Mutating a minibinder against a DUF1934 protein

Target, a DUF1934 domain-containing protein from Bacillota: MLMISGESMKKHVTLKQTHLGTKQKNILFKGYLELLPEQDNISFHYIESDQTTVVEVRAEQDSFYLKRSGEMITELCFRENEKTRGTIRSEYGTIELTLFTHKYIQKDNIIAVEYDVMVNGEVSDSFRFLCTMKEAMA

Starting binder, 82 residues: HDAKYKKAVVVKLPKGSEGFNISGWFSRPKDPDIAVEVELLRKENKVKVTVFSKKSGIEVKVKVFLLSGIIAKSTVATVNIN

Here is the predicted structure of the unmutated complex.
């Protein structure tokens, strides 16, 4: 049997986003996922409740990547204290986003990204993306 | 814009898009004689799409994109200018 570094670690994962201005919270995913660690990186994917939209996550030491593939394809990159670009692709065209990340934390069983979405050089919305992971049964 | 024709429609936001903001839109056909304005009617949970045109007898479809964090949704408004 070929065994690869990062052999599955099943954890209970809760992903949510919080709109920092309104305090509105959305649970993006809650359930068991297989996490693929590679050195200091963590990768995983999940399917949303619609059973067709796939979200792929790659958390690196200095960068957090998320790709959401459904009717539209959303690609986001976050780096602490940097402006980065994001895209939303559709058959009608591609929307470009500007993001500014205030904080990126990967510590213990938590991944957190706090960021602004910017429009015309000004902050439009601010969010916290939070991923909490728990060991499954001991 | 010096349009001869102007028409607006109001459409419901997609399910689950309360609190989302407009992140952009595209219209078809792509035509320099057509201009589009999009307004979020937040209290009504709807989007108003206004089409300005130098032409009549056309159908304009406007796909409006809404975003909340990592979640993008869209809706399509169809505007017929007689």
């Amino acid at each position: 049997m070929l065994m690869i570094s990062g052999e599955s670690m099943k954890k209970h994962v809760t992903l949510k986003q919080t709109h920092l201005g309104t305090k509105q919270k959305n649970i993006l995913f809650k359930g068991y996922l297989e996490l693929l660690p590679e050195q200091d990186n963590i990768s995983f994917h999940y399917i949303e409740s619609d059973q067709t939209t796939v979200v792929e996550v790659r958390a690196e030491q200095d960068s957090f990547y998320l790709k959401r593939s459904g009717e539209m394809i959303t690609e986001l990159c976050f780096r602490e204290n940097e402006k980065t670009r994001g895209t939303i692709r559709s058959e009608y065209g591609t929307i470009e986003l500007t993001l500014f990340t205030h904080k990126y934390i990967q510590k213990d069983n938590i991944i957190a990204v706090e960021y602004d979405v910017m429009v015309n050089g000004e902050v439009s919305d601010s969010f916290r993306f939070l991923c909490t992971m728990k060991e499954a049964m001991a | 814009h010096d349009a001869k024709y102007k028409k607006a429609v109001v459409v419901k936001l997609p399910k689950g898009s309360e609190g989302f903001n407009i992140s952009g839109w595209f219209s078809r056909p792509k035509d320099p004689d057509i201009a589009v304005e999009v307004e979020l009617l937040r209290k009504e949970n709807k989007v108003k799409v206004t089409v300005f045109s130098k032409k009549s007898g056309i159908e304009v479809k406007v796909k409006v994109f809404l975003l909340s964090g990592i979640i993008a949704k869209s809706t399509v408004a169809t505007v017929n200018i007689n």

The site is formed mostly by target strands. Binder strand 2 lies against target residues Y92 to I95 and hydrogen-bonds to D125. Binder strands 5 and 6, with the loop between them, meet hydrophobic target residues including L66, M72, L76, I88 and L97, and hydrogen-bond to Q17 and R68. All structures and outcomes here come from computation, and none from a lab measurement. Each trial is compared with the parent sequence, the best design up to that point.

1. For predicted binding, G24N+S68Q is severely detrimental. In the parent, G24 on strand 2 grazes target I95, and S68 on strand 5 hydrogen-bonds to target Q17. The mutant cannot be placed reliably on the target, so neither mutation can be singled out. Both are dropped.

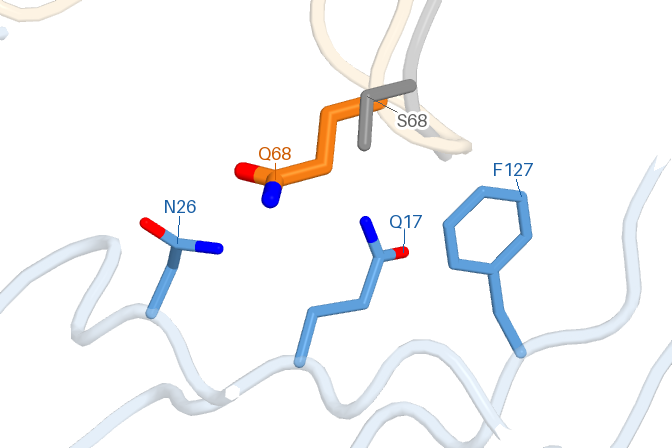
S68Q near target Q17, N26 and F127, with the old side chain gray, the new one orange and target residues blue. Each close-up shows one of several predicted models, with close polar atoms joined by dashes; the discussion ignores those that don't recur across predictions.

2. R28K+A72N impairs modelled binding. On strand 2, K28 still touches target Y92 but lacks the arginine's hydrogen bond to the target E91 backbone. On strand 6, A72's backbone bond to target R68 and contact with I88 give way to asparagine hydrogen bonds with target R68 and T74. These exchanges do not reveal which mutation is costly, and the parent stays.

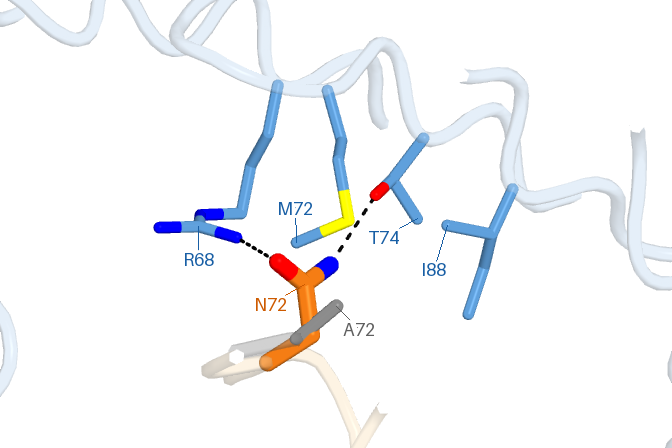
A72N with target R68, M72, T74 and I88.

3. The binder is altered by R28E+S68Y, and its predicted grip tightens. E28 keeps the contact with target Y92 but not the bond to E91. Y68 retains the backbone bond to target Q17 and trades serine's side-chain bond for packing against target H19 and F127, while binder L67 gains target V117. The added packing may help, though the credit belongs to the pair. Both mutations enter the parent sequence.

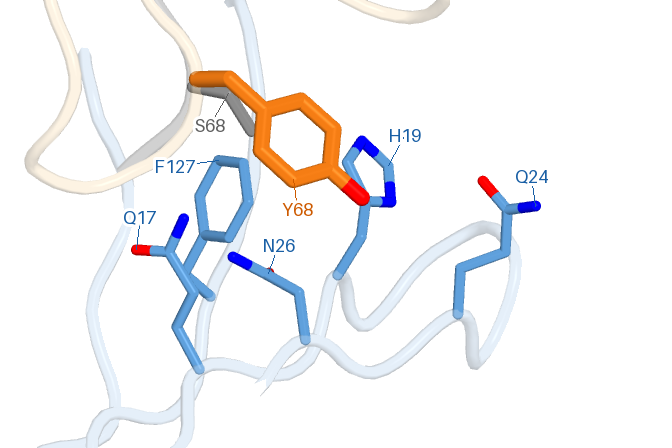
S68Y with target Q17, H19, Q24, N26 and F127.

4. As for S23V, the binder is expected to bind better. Serine on strand 2 only brushes target I88, I95, L97 and V119, whereas valine rests against the last three. A compact nonpolar group probably suits this hydrophobic patch better than a hydroxyl. V23 is carried forward.

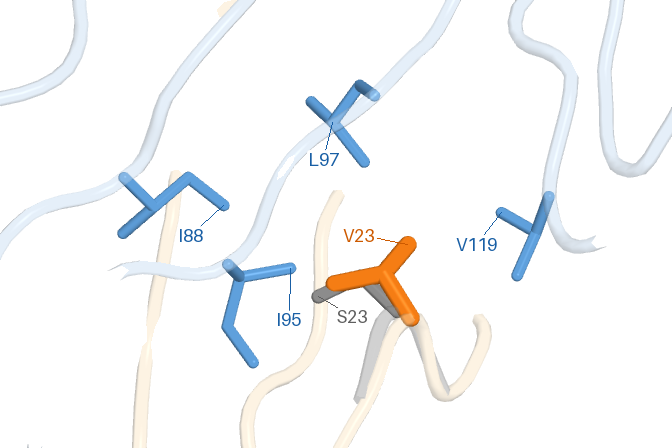
S23V with target I88, I95, L97 and V119.

5. For computed binding, I71H is neutral. This strand 6 position keeps its contact with target R68 and swaps target L28 for a hydrogen bond to Q17. Binder Y68 loses its backbone bond to that same glutamine, so gain and loss may cancel. The parent keeps I71.

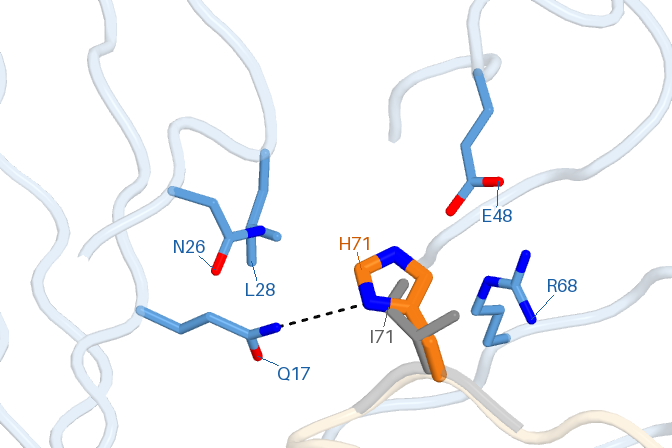
I71H with target Q17, N26, L28, E48 and R68.

6. I22N doesn't move predicted binding. Neither side chain at this strand 2 position holds a lasting contact with the target, which likely explains the indifference, although binder N21 gains a hydrogen bond to target S124. I22 stays.

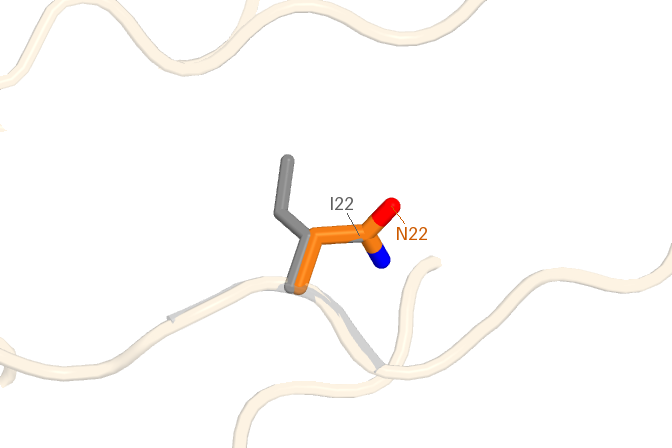
I22N, with no target residue close enough to be drawn.

7. With G69M, the binder's modelled grip loosens sharply. The loop glycine sits just within reach of target Q17, Y115 and F127. Methionine presses against target Q17, T18, N26 and F127, but binder Y68 loses its backbone bond to Q17 and V23 loses target I95. A bulky side chain here seems to displace its neighbours, and G69 is kept.

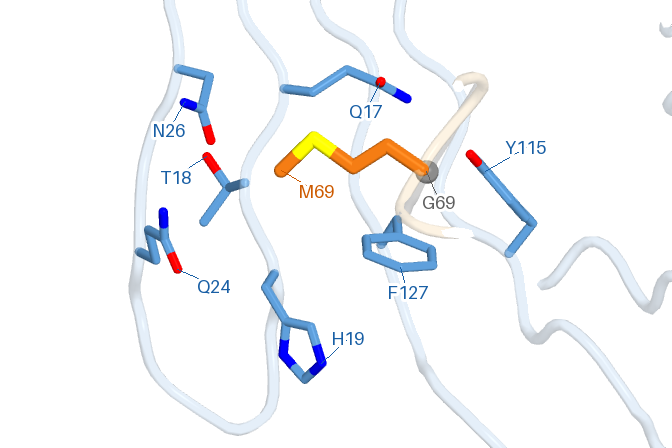
G69M with target Q17, H19, N26, Y115 and F127.

8. As for V23F, predicted binding ends up worse. Phenylalanine keeps target I95 and L97 and reaches I88, but gives up V119. The ring is probably too large to sit as valine does. The parent is unchanged.

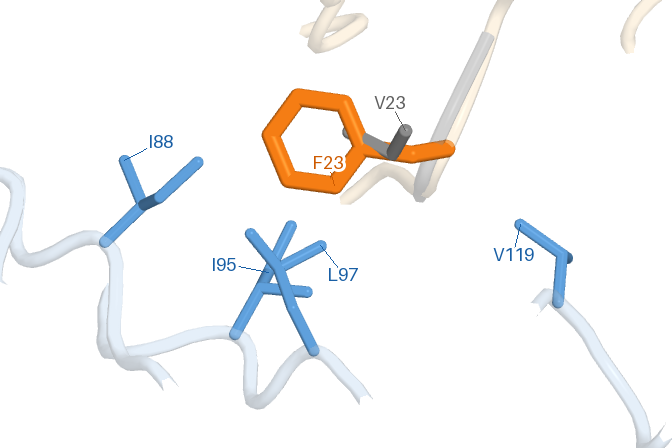
V23F with target I88, I95, L97 and V119.

9. For modelled binding, I22Q+F26M is detrimental. Unlike I22, Q22 engages the target, touching D125 and hydrogen-bonding to S124 and the V117 backbone. M26, also on strand 2, keeps phenylalanine's contacts with target Y92, G93 and I95, loses T94, and adds I88 and S90. However, binder N21 loses its bond to target D125, and V23 loses I95 and L97. The new contacts may pull the strand out of position. Neither mutation is kept.

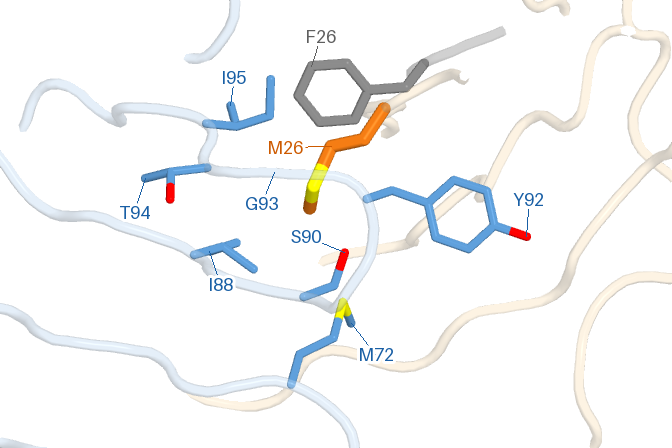
F26M with target I88, S90, Y92, G93, T94 and I95.

10. F26R+G69I badly impairs predicted binding. It puts a charge where phenylalanine covered target Y92 to I95, and a branched side chain where glycine skimmed target Q17, Y115 and F127. No dependable bound arrangement emerges. Crowding at position 69 would agree with trial 7, but the arginine may contribute too. The parent stands.

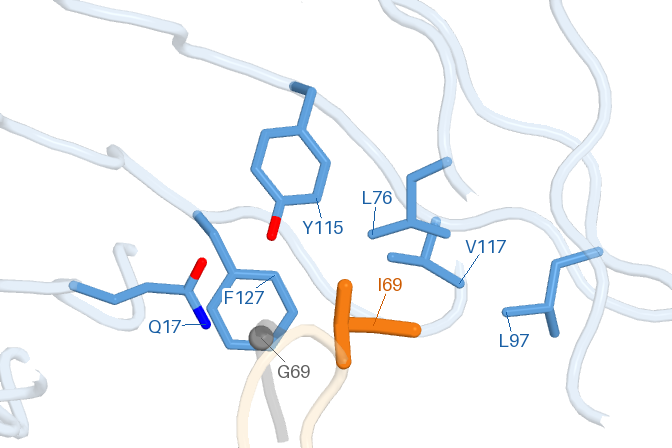
G69I with target Q17, L76, L97, Y115, V117 and F127.

11. The binder is altered by F26T+Y68Q, and its expected grip stays about as it was. T26 covers less than phenylalanine, touching target G93 and hydrogen-bonding to the Y92 backbone. Q68 keeps the backbone bond to target Q17 and the F127 contact, replacing H19 with a hydrogen bond to target N26. Polar bonds may offset the lost packing. The pair is not adopted, but tolerance of Q68 here casts suspicion on G24N in trial 1.

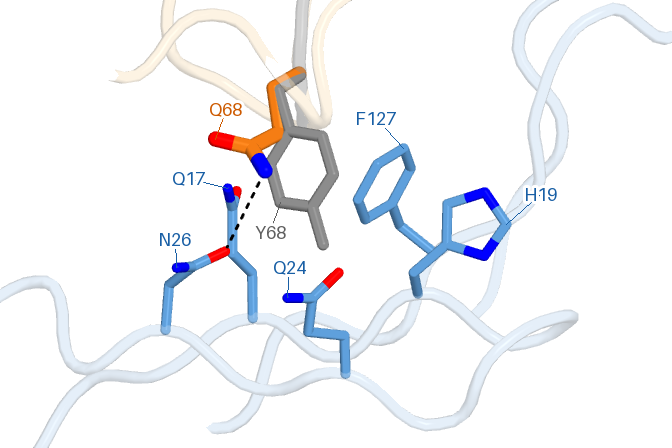
Y68Q with target Q17, H19, Q24, N26 and F127.

12. As for V23L, the binder is predicted to bind worse. Leucine touches target I88 and I95 but loses valine's contacts with L97 and V119. As with phenylalanine, the longer side chain turns toward I88, suggesting that fit matters beyond hydrophobicity. V23 remains.

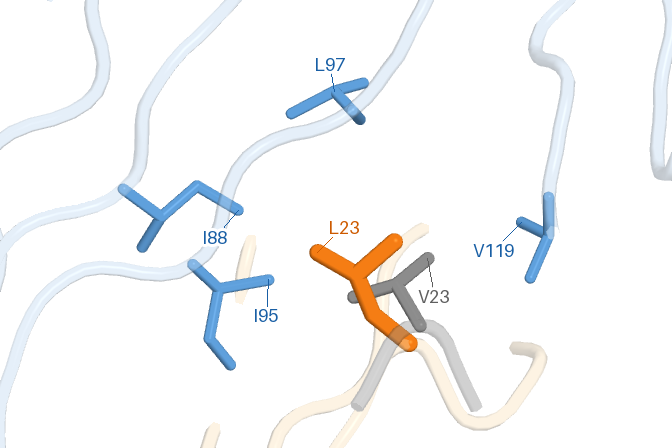
V23L with target I88, I95, L97 and V119.

13. For predicted binding, I70A is neutral. Shortening this loop residue removes contacts with target L28 and L76, keeps L66 and adds F129. The backbone bond to target Q17 survives and may matter more than side-chain size. The parent retains I70.

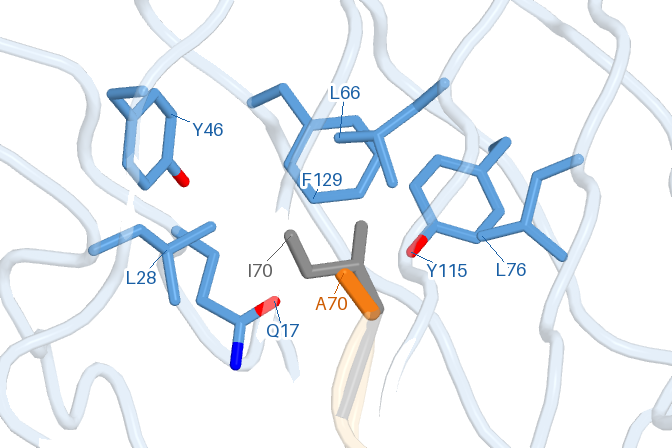
I70A with target Q17, L28, L66, L76 and F129.

14. F26L improves computed binding. Leucine touches the same target stretch as phenylalanine, Y92 to I95, so its own contacts do not explain the gain. On strand 5, binder K61 now reaches target Y92 and K63 reaches S90 and E91, while V23 loses I95. Leucine may let the neighbouring strand settle closer. L26 joins the parent sequence.

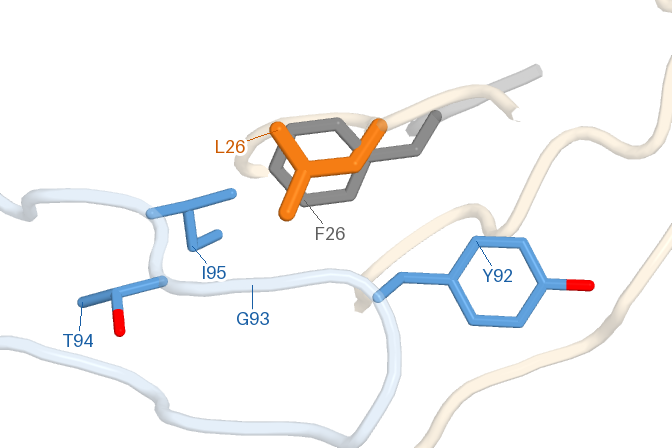
F26L with target Y92, G93, T94 and I95.

15. With F65L+Y68K, the modelled grip is much the same. On strand 5, L65 holds target M72, I88 and I95 but loses S90. K68 loses target H19 while preserving the F127 contact and the backbone bond to Q17. The shared contacts appear sufficient without the aromatic rings. The parent is retained.

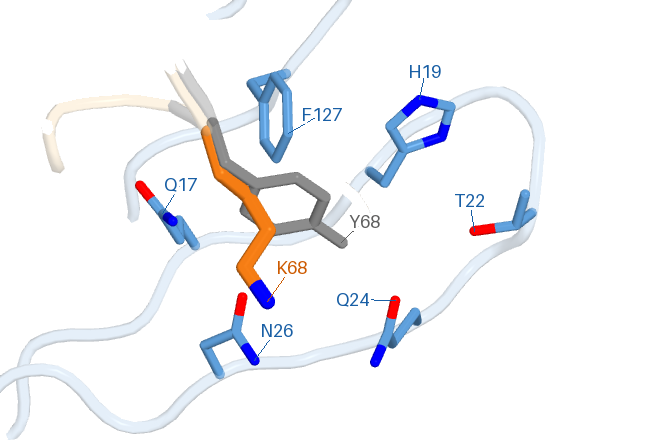
Y68K with target Q17, H19, N26 and F127.

16. As for V23M+G24K, binding is expected to be worse. M23 extends from target L97 to V117 and V119, and K24 leans on target I95, which glycine hardly reached. Binder L26 loses target T94. Crowding along strand 2 would fit the earlier enlargements at these positions, though the two effects cannot be separated. Both are discarded.

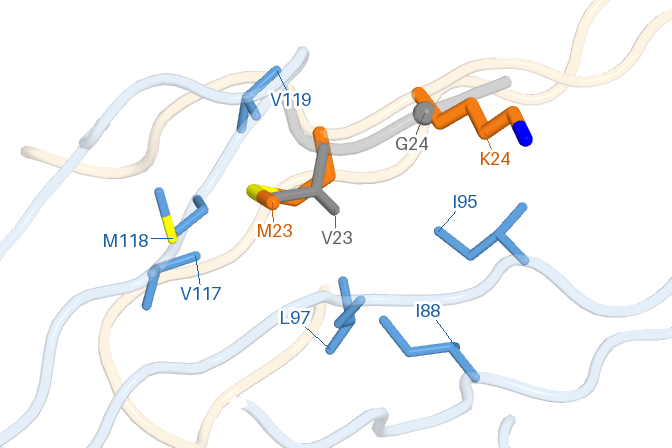
V23M+G24K with target I95, L97, V117 and V119.

17. For predicted binding, S74P is detrimental. Proline touches target M72 as serine did, but binder K63 loses packing with target S90 and E91, and F65 loses S90. Binder F20 gains target H19, Q24 and F127. Proline lacks a backbone NH and may distort strand 6, shifting the binder. S74 stays.

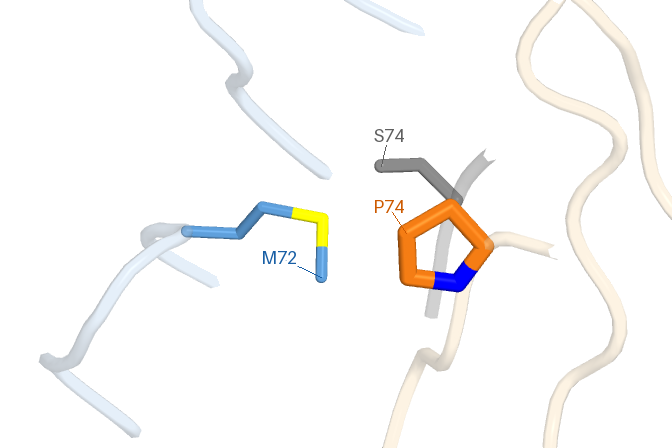
S74P with target M72.

18. F65I+I71H leaves modelled binding about where it was. I65 keeps target M72, I88 and I95 and gives up S90, just as leucine did. H71 still touches target R68 and again bonds to Q17 as binder Y68 loses its backbone bond there. Both positions appear tolerant, and the parent is unchanged.

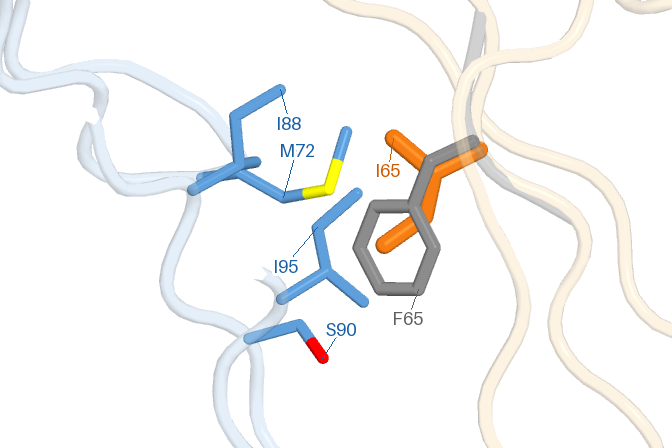
F65I with target M72, I88, S90 and I95.

The best design carries S23V+F26L+R28E+S68Y. It is predicted to bind far better than the start, with a confidently modelled interface.

Final sequence: HDAKYKKAVVVKLPKGSEGFNIVGWLSEPKDPDIAVEVELLRKENKVKVTVFSKKSGIEVKVKVFLLYGIIAKSTVATVNIN

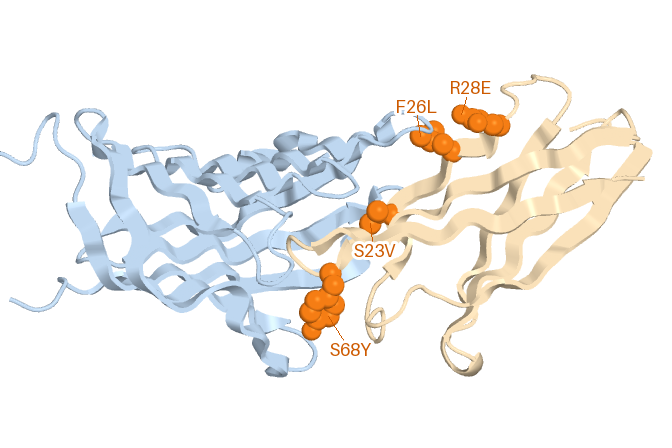
The whole final complex, with the target pale blue, the binder pale orange and side chains that differ from the start as orange spheres.

For this target, the predictions favor well-fitted nonpolar side chains around target I88, I95 and L97, together with backbone hydrogen bonds from binder positions 68 and 70 to target Q17. Binder position 23 does best with compact valine, and position 26 with leucine along target Y92 to I95. Position 65 holds target M72, I88 and I95 with phenylalanine, and leucine or isoleucine serves in the pairs tried. Position 68 favors a side chain long enough to reach target F127, with tyrosine's gain seen only alongside R28E. Binder N21 bonding to target D125, and K63 forming a salt bridge with target E91, supply polar contacts. Positions 22, 70 and 71 allow some substitution.

The predictions disfavor side chains larger than valine at binder position 23, bulk in place of G69, and proline at 74. G24 is also best left alone, though it was changed only in pairs. Additional contacts are no guarantee of better predicted binding when they come at the expense of those made by neighbouring residues.